User: How can a nanobody grip a site that mixes charged helices with loops bearing aromatic side chains? The target is a ChlI/MoxR AAA lid domain-containing protein from Acidobacteriota.

Target: MTQIRVDDSLLDYIMAIVEATRHSEFLPIGVSPRGSIALRRAAQALAYYEGRDYCIPDDIKRLVLPVLAHRVIVSSKYSSPHKRSDEAEAILAEILRNIEVPL

Starting nanobody: QVQLQESGGGLVQAGGSLRLSCAASGNIDNINYMGWYRQAPGKERELVAGIGRYGYTAYADSVKGRFTISRDNAKNTVYLQMNSLKPEDTAVYYCAVSPYFPLVKSGEYLYWGQGTQVTVSS

A model of the two together, with the target as the first chain:
Amino acid sequence: MTQIRVDDSLLDYIMAIVEATRHSEFLPIGVSPRGSIALRRAAQALAYYEGRDYCIPDDIKRLVLPVLAHRVIVSSKYSSPHKRSDEAEAILAEILRNIEVPL
Amino acid sequence: QVQLQESGGGLVQAGGSLRLSCAASGNIDNINYMGWYRQAPGKERELVAGIGRYGYTAYADSVKGRFTISRDNAKNTVYLQMNSLKPEDTAVYYCAVSPYFPLVKSGEYLYWGQGTQVTVSS
């Protein structure tokens, strides 16, 4: 099976997302290097499933929440109307919207 | 280079309301985080409420249900509606903004206002 290509711009995009989680005051424990690998591999699997031999930005965007929400610890210092897992998704969604999507 | 103009503080009776405003101006283009912090004498500064550009909000447990944070992105202005005020809410309230939503844990890249006094009498 031909390896699914991930352009440098998409790798940079993944790393920008992961770095943002590691610096967030709302996430005492952010995404580890293992989590960045998991996101990349999930995106490659999605591309393969959709019949492509390369990833696109949407592969990353669609997988941020389901792949990364369980790989962070949400702060207990702040009130949220959400369950803890839903709170992680809310924070990740805000982070994702803040990071420019590569063309 | 960034200037924060706070308003709305003052003296109010317990059970009353105040609305704080903070307008950001100067050399800052994208304000992805805005927040209200407070510090009572002899205590550490604490987050009261924070808001992201795209709708994320967080509140300190002590103010949840009583305070509401909102922002006007066109005016680079953040608001704190403070209802059902208690004497324990007495503090200097500080506006803070950042070009980054993943607010850096060390407090880097935060721009701070001068603070406005809120005093709640019993």

Reply: It must cover greasy surfaces while giving nearby polar groups hydrogen-bond partners to replace water. All structures and binding effects here come from a prediction model, not from laboratory tests. Numbering runs sequentially along each chain, without an antibody scheme, and substitutions are always in the binder.

User: True or false: A58K+V104L+E108D weakens predicted binding.

Reply: True, and no reliable pose emerges. In CDR2, Ala58 rests against target Phe26, where lysine's charge may be unwelcome. In CDR3, Val104 only grazes the target and Glu108 makes no lasting contact.

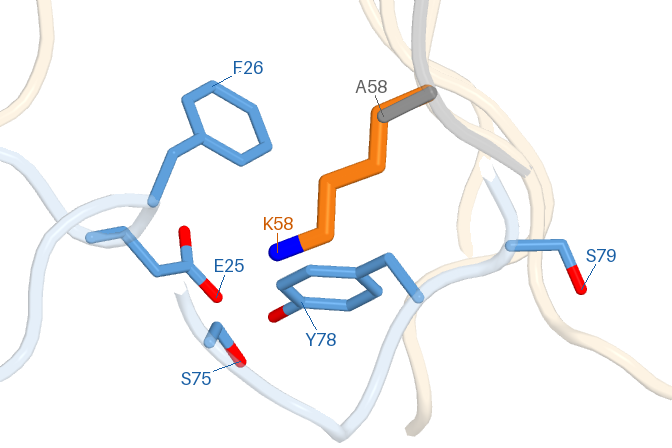
A58K overlaid on the earlier pose near target Phe26 and Tyr78, with the old side chain gray, the new orange and the target blue. These views use one predicted model apiece and draw its polar contacts as dashes; the text follows the consensus of the predictions, so the two can differ.

User: What is the net predicted effect of Y56R+A58Y+F101Y?

Reply: A loss, with no trustworthy pose. Binder Tyr56 lies against target Phe26, Ala90, Ile91 and Glu94 and hydrogen-bonds to Glu87. Arginine may cover that surface poorly, though either new tyrosine could also be responsible.

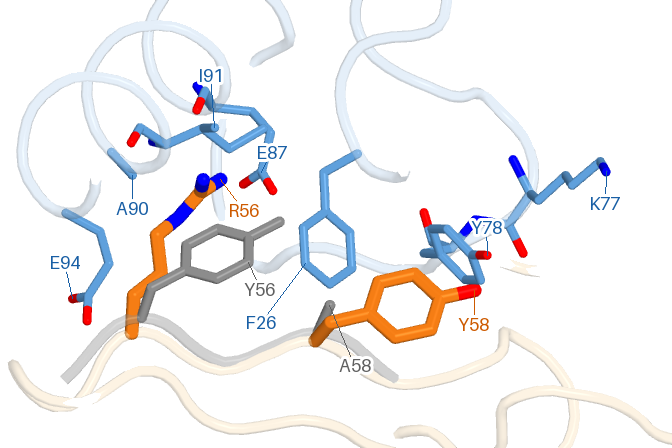
Y56R and A58Y overlaid near target Phe26, Glu87 and Glu94.

User: Say whether Y54F+F101L raises predicted binding.

Reply: It lowers it, leaving the pose uncertain. Binder Tyr54, lying along target Glu94, Arg97 and Asn98, loses its hydroxyl. Binder Phe101 loses the ring that meets target Phe26, Glu94 and Ile95. Either could matter.

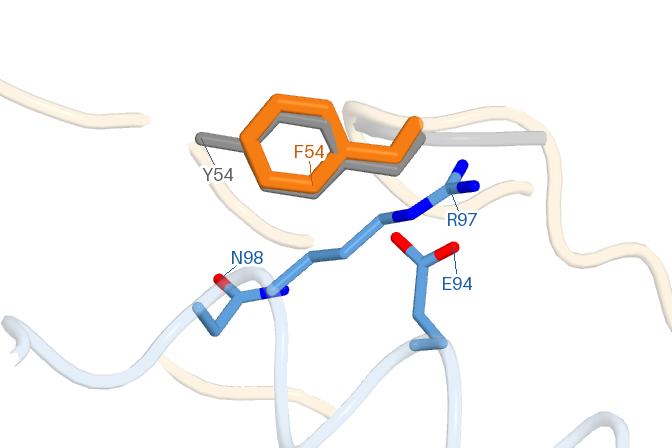
Y54F overlaid near target Glu94, Arg97 and Asn98.

User: Is it true that I28T+T57A+E108S weakens modelled binding?

Reply: Yes, and the mutant has no dependable pose. None of these positions, one in each CDR, touches the target consistently, so contacts don't explain it.

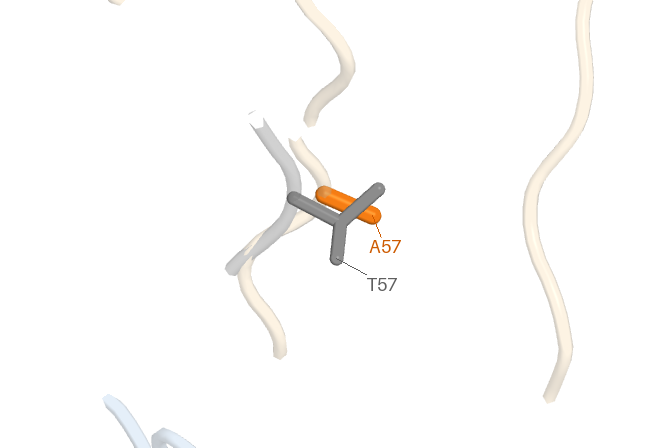
T57A overlaid on the earlier pose, with no target residue close enough to draw.

User: How does Y54D+F101L+K105R change computed binding overall?

Reply: It falls, with no clear placement. Aspartate puts negative charge near target Glu94, and the Phe101 ring goes. Binder Lys105 hydrogen-bonds to the backbone of target Arg22, Leu27 and Pro28, an arrangement that arginine's broader tip may not fit.

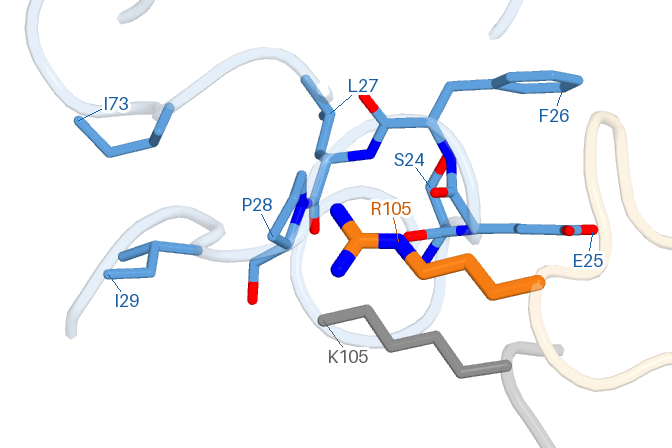
K105R overlaid near target Ser24, Leu27 and Pro28.

User: Does N30R raise predicted binding?

Reply: It does, and this mutant becomes the running best. Contacts don't say why: neither side chain at this CDR1 position steadily touches the target, and binder Tyr56 actually loses its hydrogen bond to target Glu87.

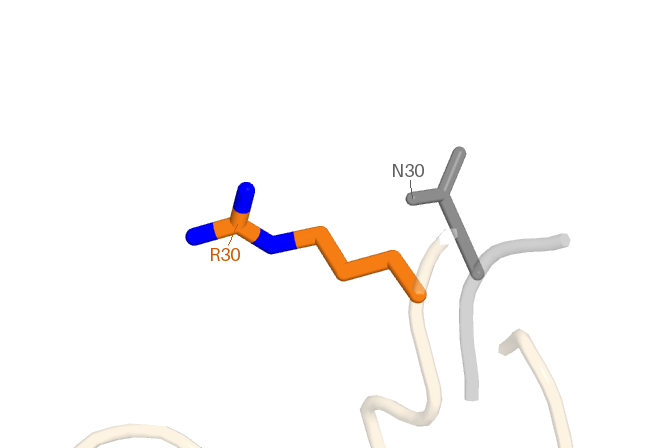
N30R, with no target residue close enough to draw.

User: True or false: adding A58L weakens predicted binding.

Reply: True, sharply, and the pose becomes unreliable. Leucine is a natural chemical partner for target Phe26, but its extra bulk may not be accommodated in this version of the binder.

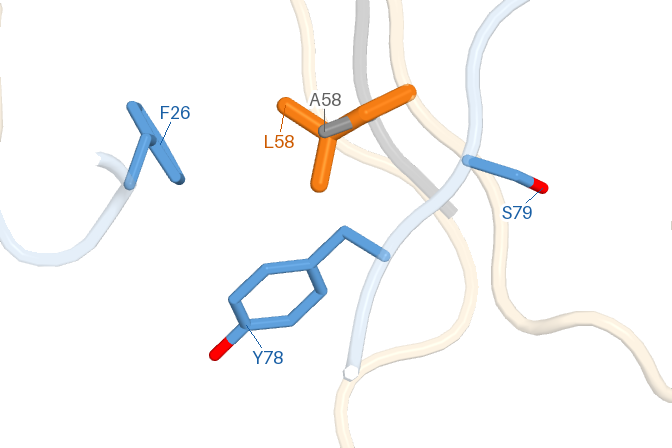
A58L beside target Phe26, Tyr78 and Ser79.

User: What is the net modelled effect of A58L+V104T?

Reply: A large loss, again without a credible pose. Binder Val104 merely brushes target His23, and exchanging one of its methyls for a hydroxyl doesn't rescue the leucine.

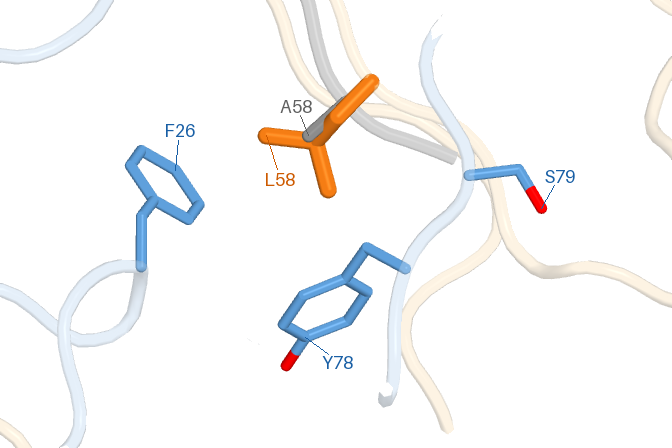
A58L near target Phe26, Tyr78 and Ser79.

User: Say whether Y33N+L103Y improves computed binding.

Reply: It lowers it greatly, and no pose is convincing. Binder Tyr33 skims target Phe26, while binder Leu103 lies against target Glu25 and pairs with its backbone. Removing one ring or adding the other could unsettle the fit to that loop.

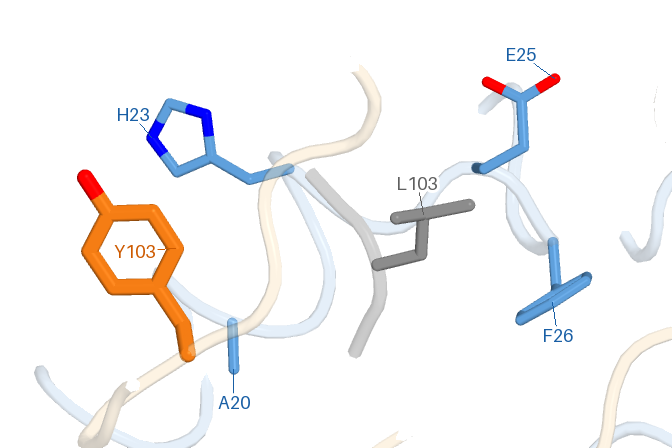
L103Y overlaid near target His23, Glu25 and Phe26.

User: Is G55N+Y59H predicted to bind more weakly?

Reply: Yes, much more weakly, with an uncertain pose. Binder Gly55 hydrogen-bonds to target Glu94, and Tyr59 to target Ser79, both through their backbones. New side chains could disturb these bonds indirectly, particularly by restricting glycine's flexibility.

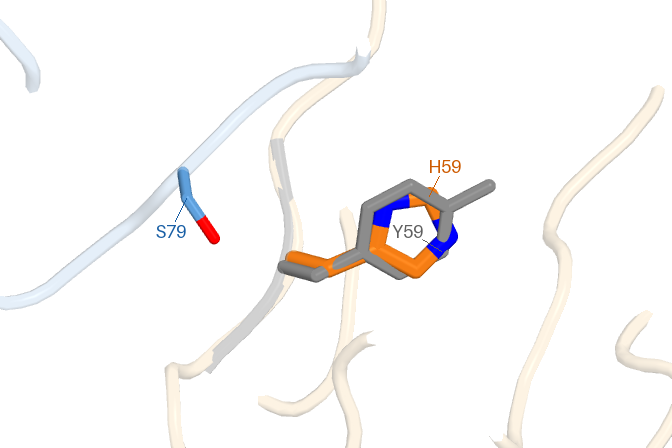
Y59H overlaid near target Ser79.

User: What does T57A+A58L+V104T do to expected binding?

Reply: It drops steeply, with no settled pose. Binder Thr57 only grazes target Ser79 to Pro81, and trimming it doesn't offset the leucine, which already fares badly alone.

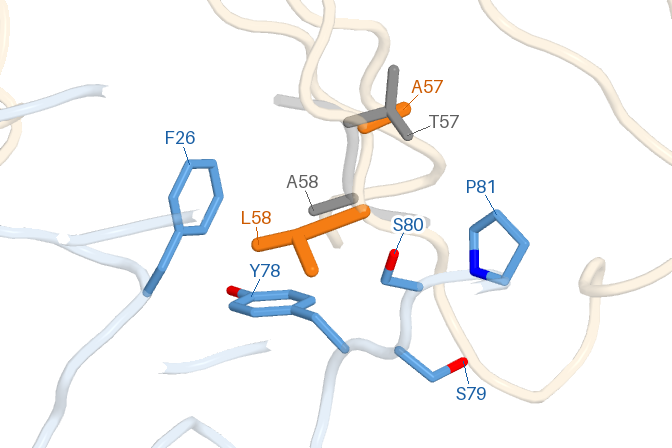
A58L and T57A near target Phe26, Tyr78 and Pro81.

User: Does N32T+Y59R+F101M strengthen predicted binding?

Reply: No, it weakens it severely, leaving no reliable pose. Binder Asn32 loses the amide it presents to target Asn98, position 59 gains a charge, and flexible methionine replaces the Phe101 ring. Their effects can't be separated.

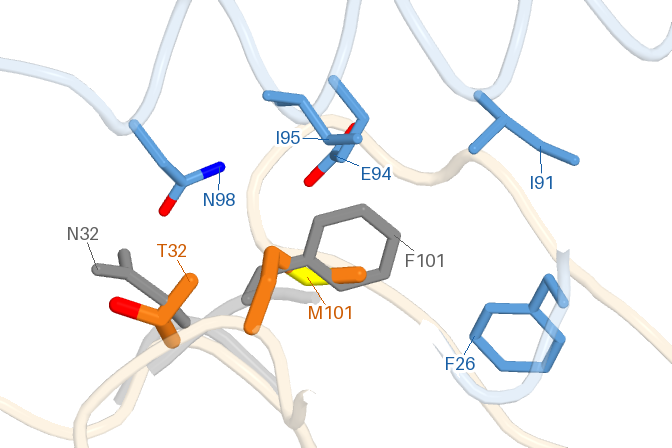
F101M and N32T overlaid near target Phe26, Ile95 and Asn98.

User: True or false: Y56M+Y59L+F101I reduces modelled binding.

Reply: True, heavily, and the placement is doubtful. Binder Tyr56 and Phe101 both lie against target Phe26 and Glu94. The replacements are hydrophobic, so ring shape may matter there, although the change beside target Ser79 could contribute.

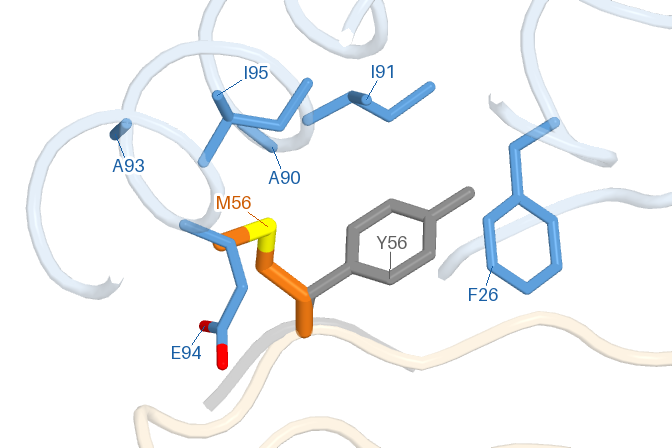
Y56M overlaid near target Phe26, Ile91 and Glu94.

User: What is the net predicted effect of A58L+L103P?

Reply: A gain, making this the running best. Binder Leu58 now reaches target Tyr78 as well as Phe26. Binder Pro103, lacking a backbone NH, gives up the pairing with target Glu25 and joins Pro102 against Phe26. Binder Tyr56 leaves Phe26 and regains its bond to target Glu87, while Lys105 loses some contacts.

Since A58L alone fares badly, proline may rearrange the packing around Phe26 so that leucine fits. L103P isn't tried by itself.

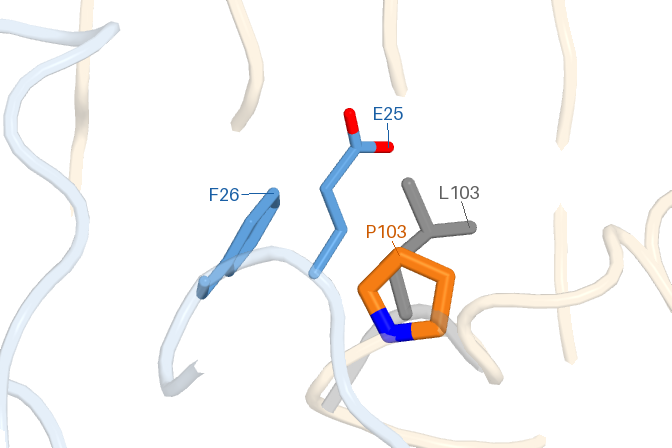
L103P beside target Glu25 and Phe26.

User: Say whether G52D+Y54S raises computed binding.

Reply: It lowers it markedly, with no dependable pose. Binder Gly52 sits at the edge of target Glu94, which could repel aspartate. Serine probably covers much less of the helix than Tyr54 does.

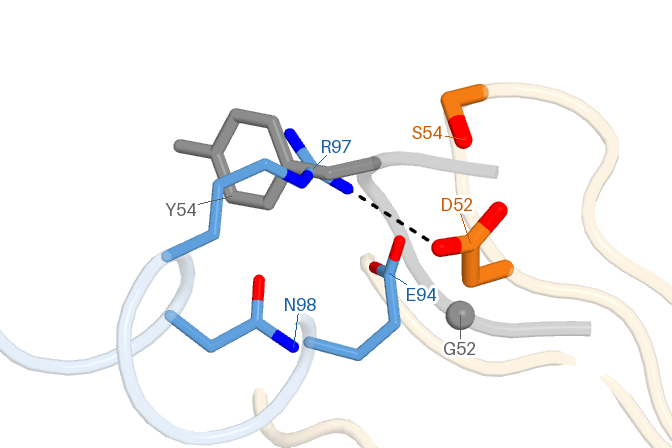
Y54S and G52D near target Glu94, Arg97 and Asn98.

User: Is it true that N32G+G52F+Y54R weakens predicted binding?

Reply: Yes, greatly, and the pose is unresolved. Glycine removes the side chain touching target Asn98, phenylalanine may crowd target Glu94, and arginine could be repelled by target Arg97.

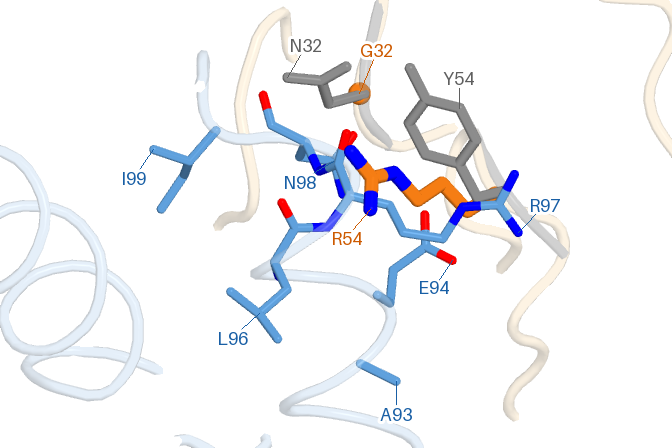
Y54R and N32G overlaid near target Glu94, Arg97 and Asn98.

User: How does D29F+T57A+V104T alter modelled binding overall?

Reply: It improves, giving a new running best. Binder Phe29, like the aspartate, has no steady contact, and positions 57 and 104 still only skim the target. Elsewhere, binder Phe101 gains packing on target Ile91, and the Pro103 backbone hydrogen-bonds to target Ser24. The benefit seems indirect and can't be assigned to one substitution.

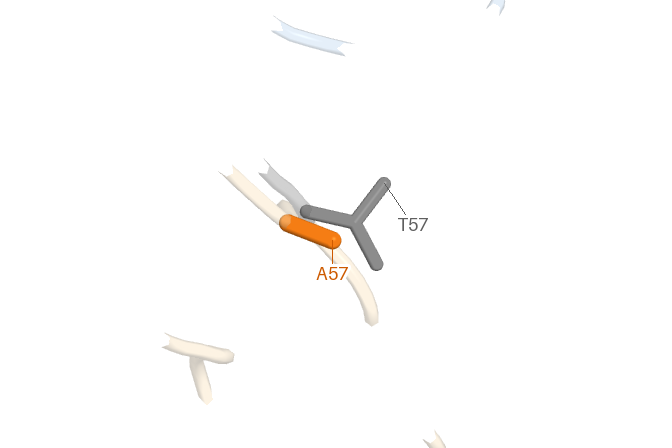
T57A, with no target residue close enough to draw.

User: Does N32L+A57T+T104Y raise expected binding?

Reply: No, it lowers it substantially. Binder Leu32 still meets target Asn98, and Tyr104 settles against target His23. Binder Tyr56 and Pro103 gain contacts too, but Tyr59 and framework Lys64 let go of target Ser79, and framework Leu47 leaves target Phe26. Those losses may outweigh the gains.

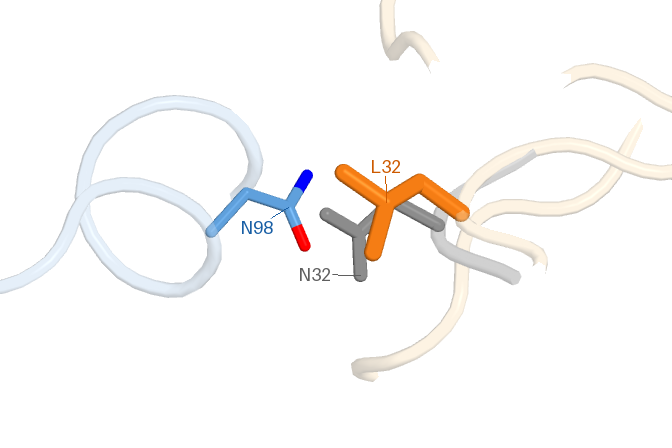
N32L beside target Asn98.

User: True or false: L58R+F101L weakens predicted binding.

Reply: True, drastically, with no trustworthy pose. Arginine brings charge to where binder Leu58 meets target Phe26 and Tyr78. Leucine may also fill less of the space Phe101 occupies against target Ile91, Glu94 and Ile95.

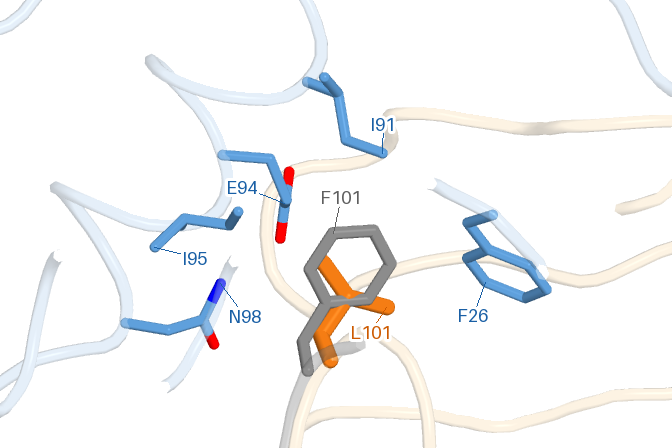
F101L overlaid near target Ile91, Glu94 and Ile95.

User: Which design is best overall?

Reply: The one carrying D29F+N30R+T57A+A58L+L103P+V104T. It is predicted to bind far better than the start, with moderate confidence in its interface.

Its sequence: QVQLQESGGGLVQAGGSLRLSCAASGNIFRINYMGWYRQAPGKERELVAGIGRYGYALYADSVKGRFTISRDNAKNTVYLQMNSLKPEDTAVYYCAVSPYFPPTKSGEYLYWGQGTQVTVSS

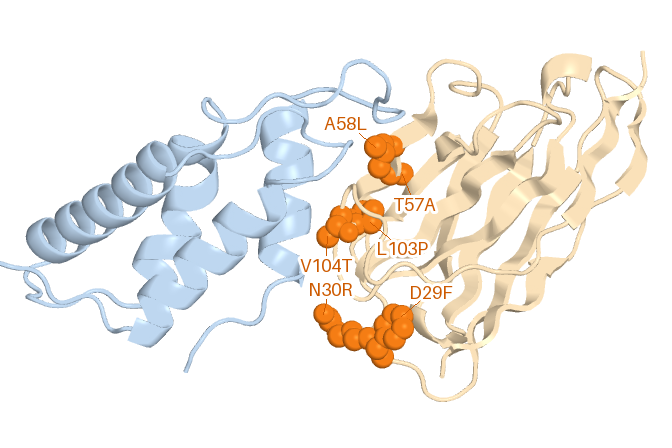
The whole final complex, target pale blue and binder pale orange, with side chains that differ from the start as orange spheres.

User: What does this target want from a binder?

Reply: The predictions favor nonpolar packing around target Phe26, supplied by binder Tyr33, Leu47, Leu58, Pro102 and Pro103, with both leucines also reaching target Tyr78. Leucine at 58 is favored only alongside proline at 103.

Along the target helix from Glu87 to Asn98, they favor aromatic rings at binder positions 54, 56 and 101, with Asn32 against Asn98 and the backbone of binder residues 53 to 56 hydrogen-bonding to Glu94. At the flanks, binder Tyr59 and Lys64 hold target Ser79, and binder Lys105 pairs with the backbone of target His23.

They disfavor replacing those rings, putting charge at 58, enlarging Gly52 or Gly55, and loosening the hold on Ser79. These warnings all come from mutants with several substitutions, so each is an inference about its position.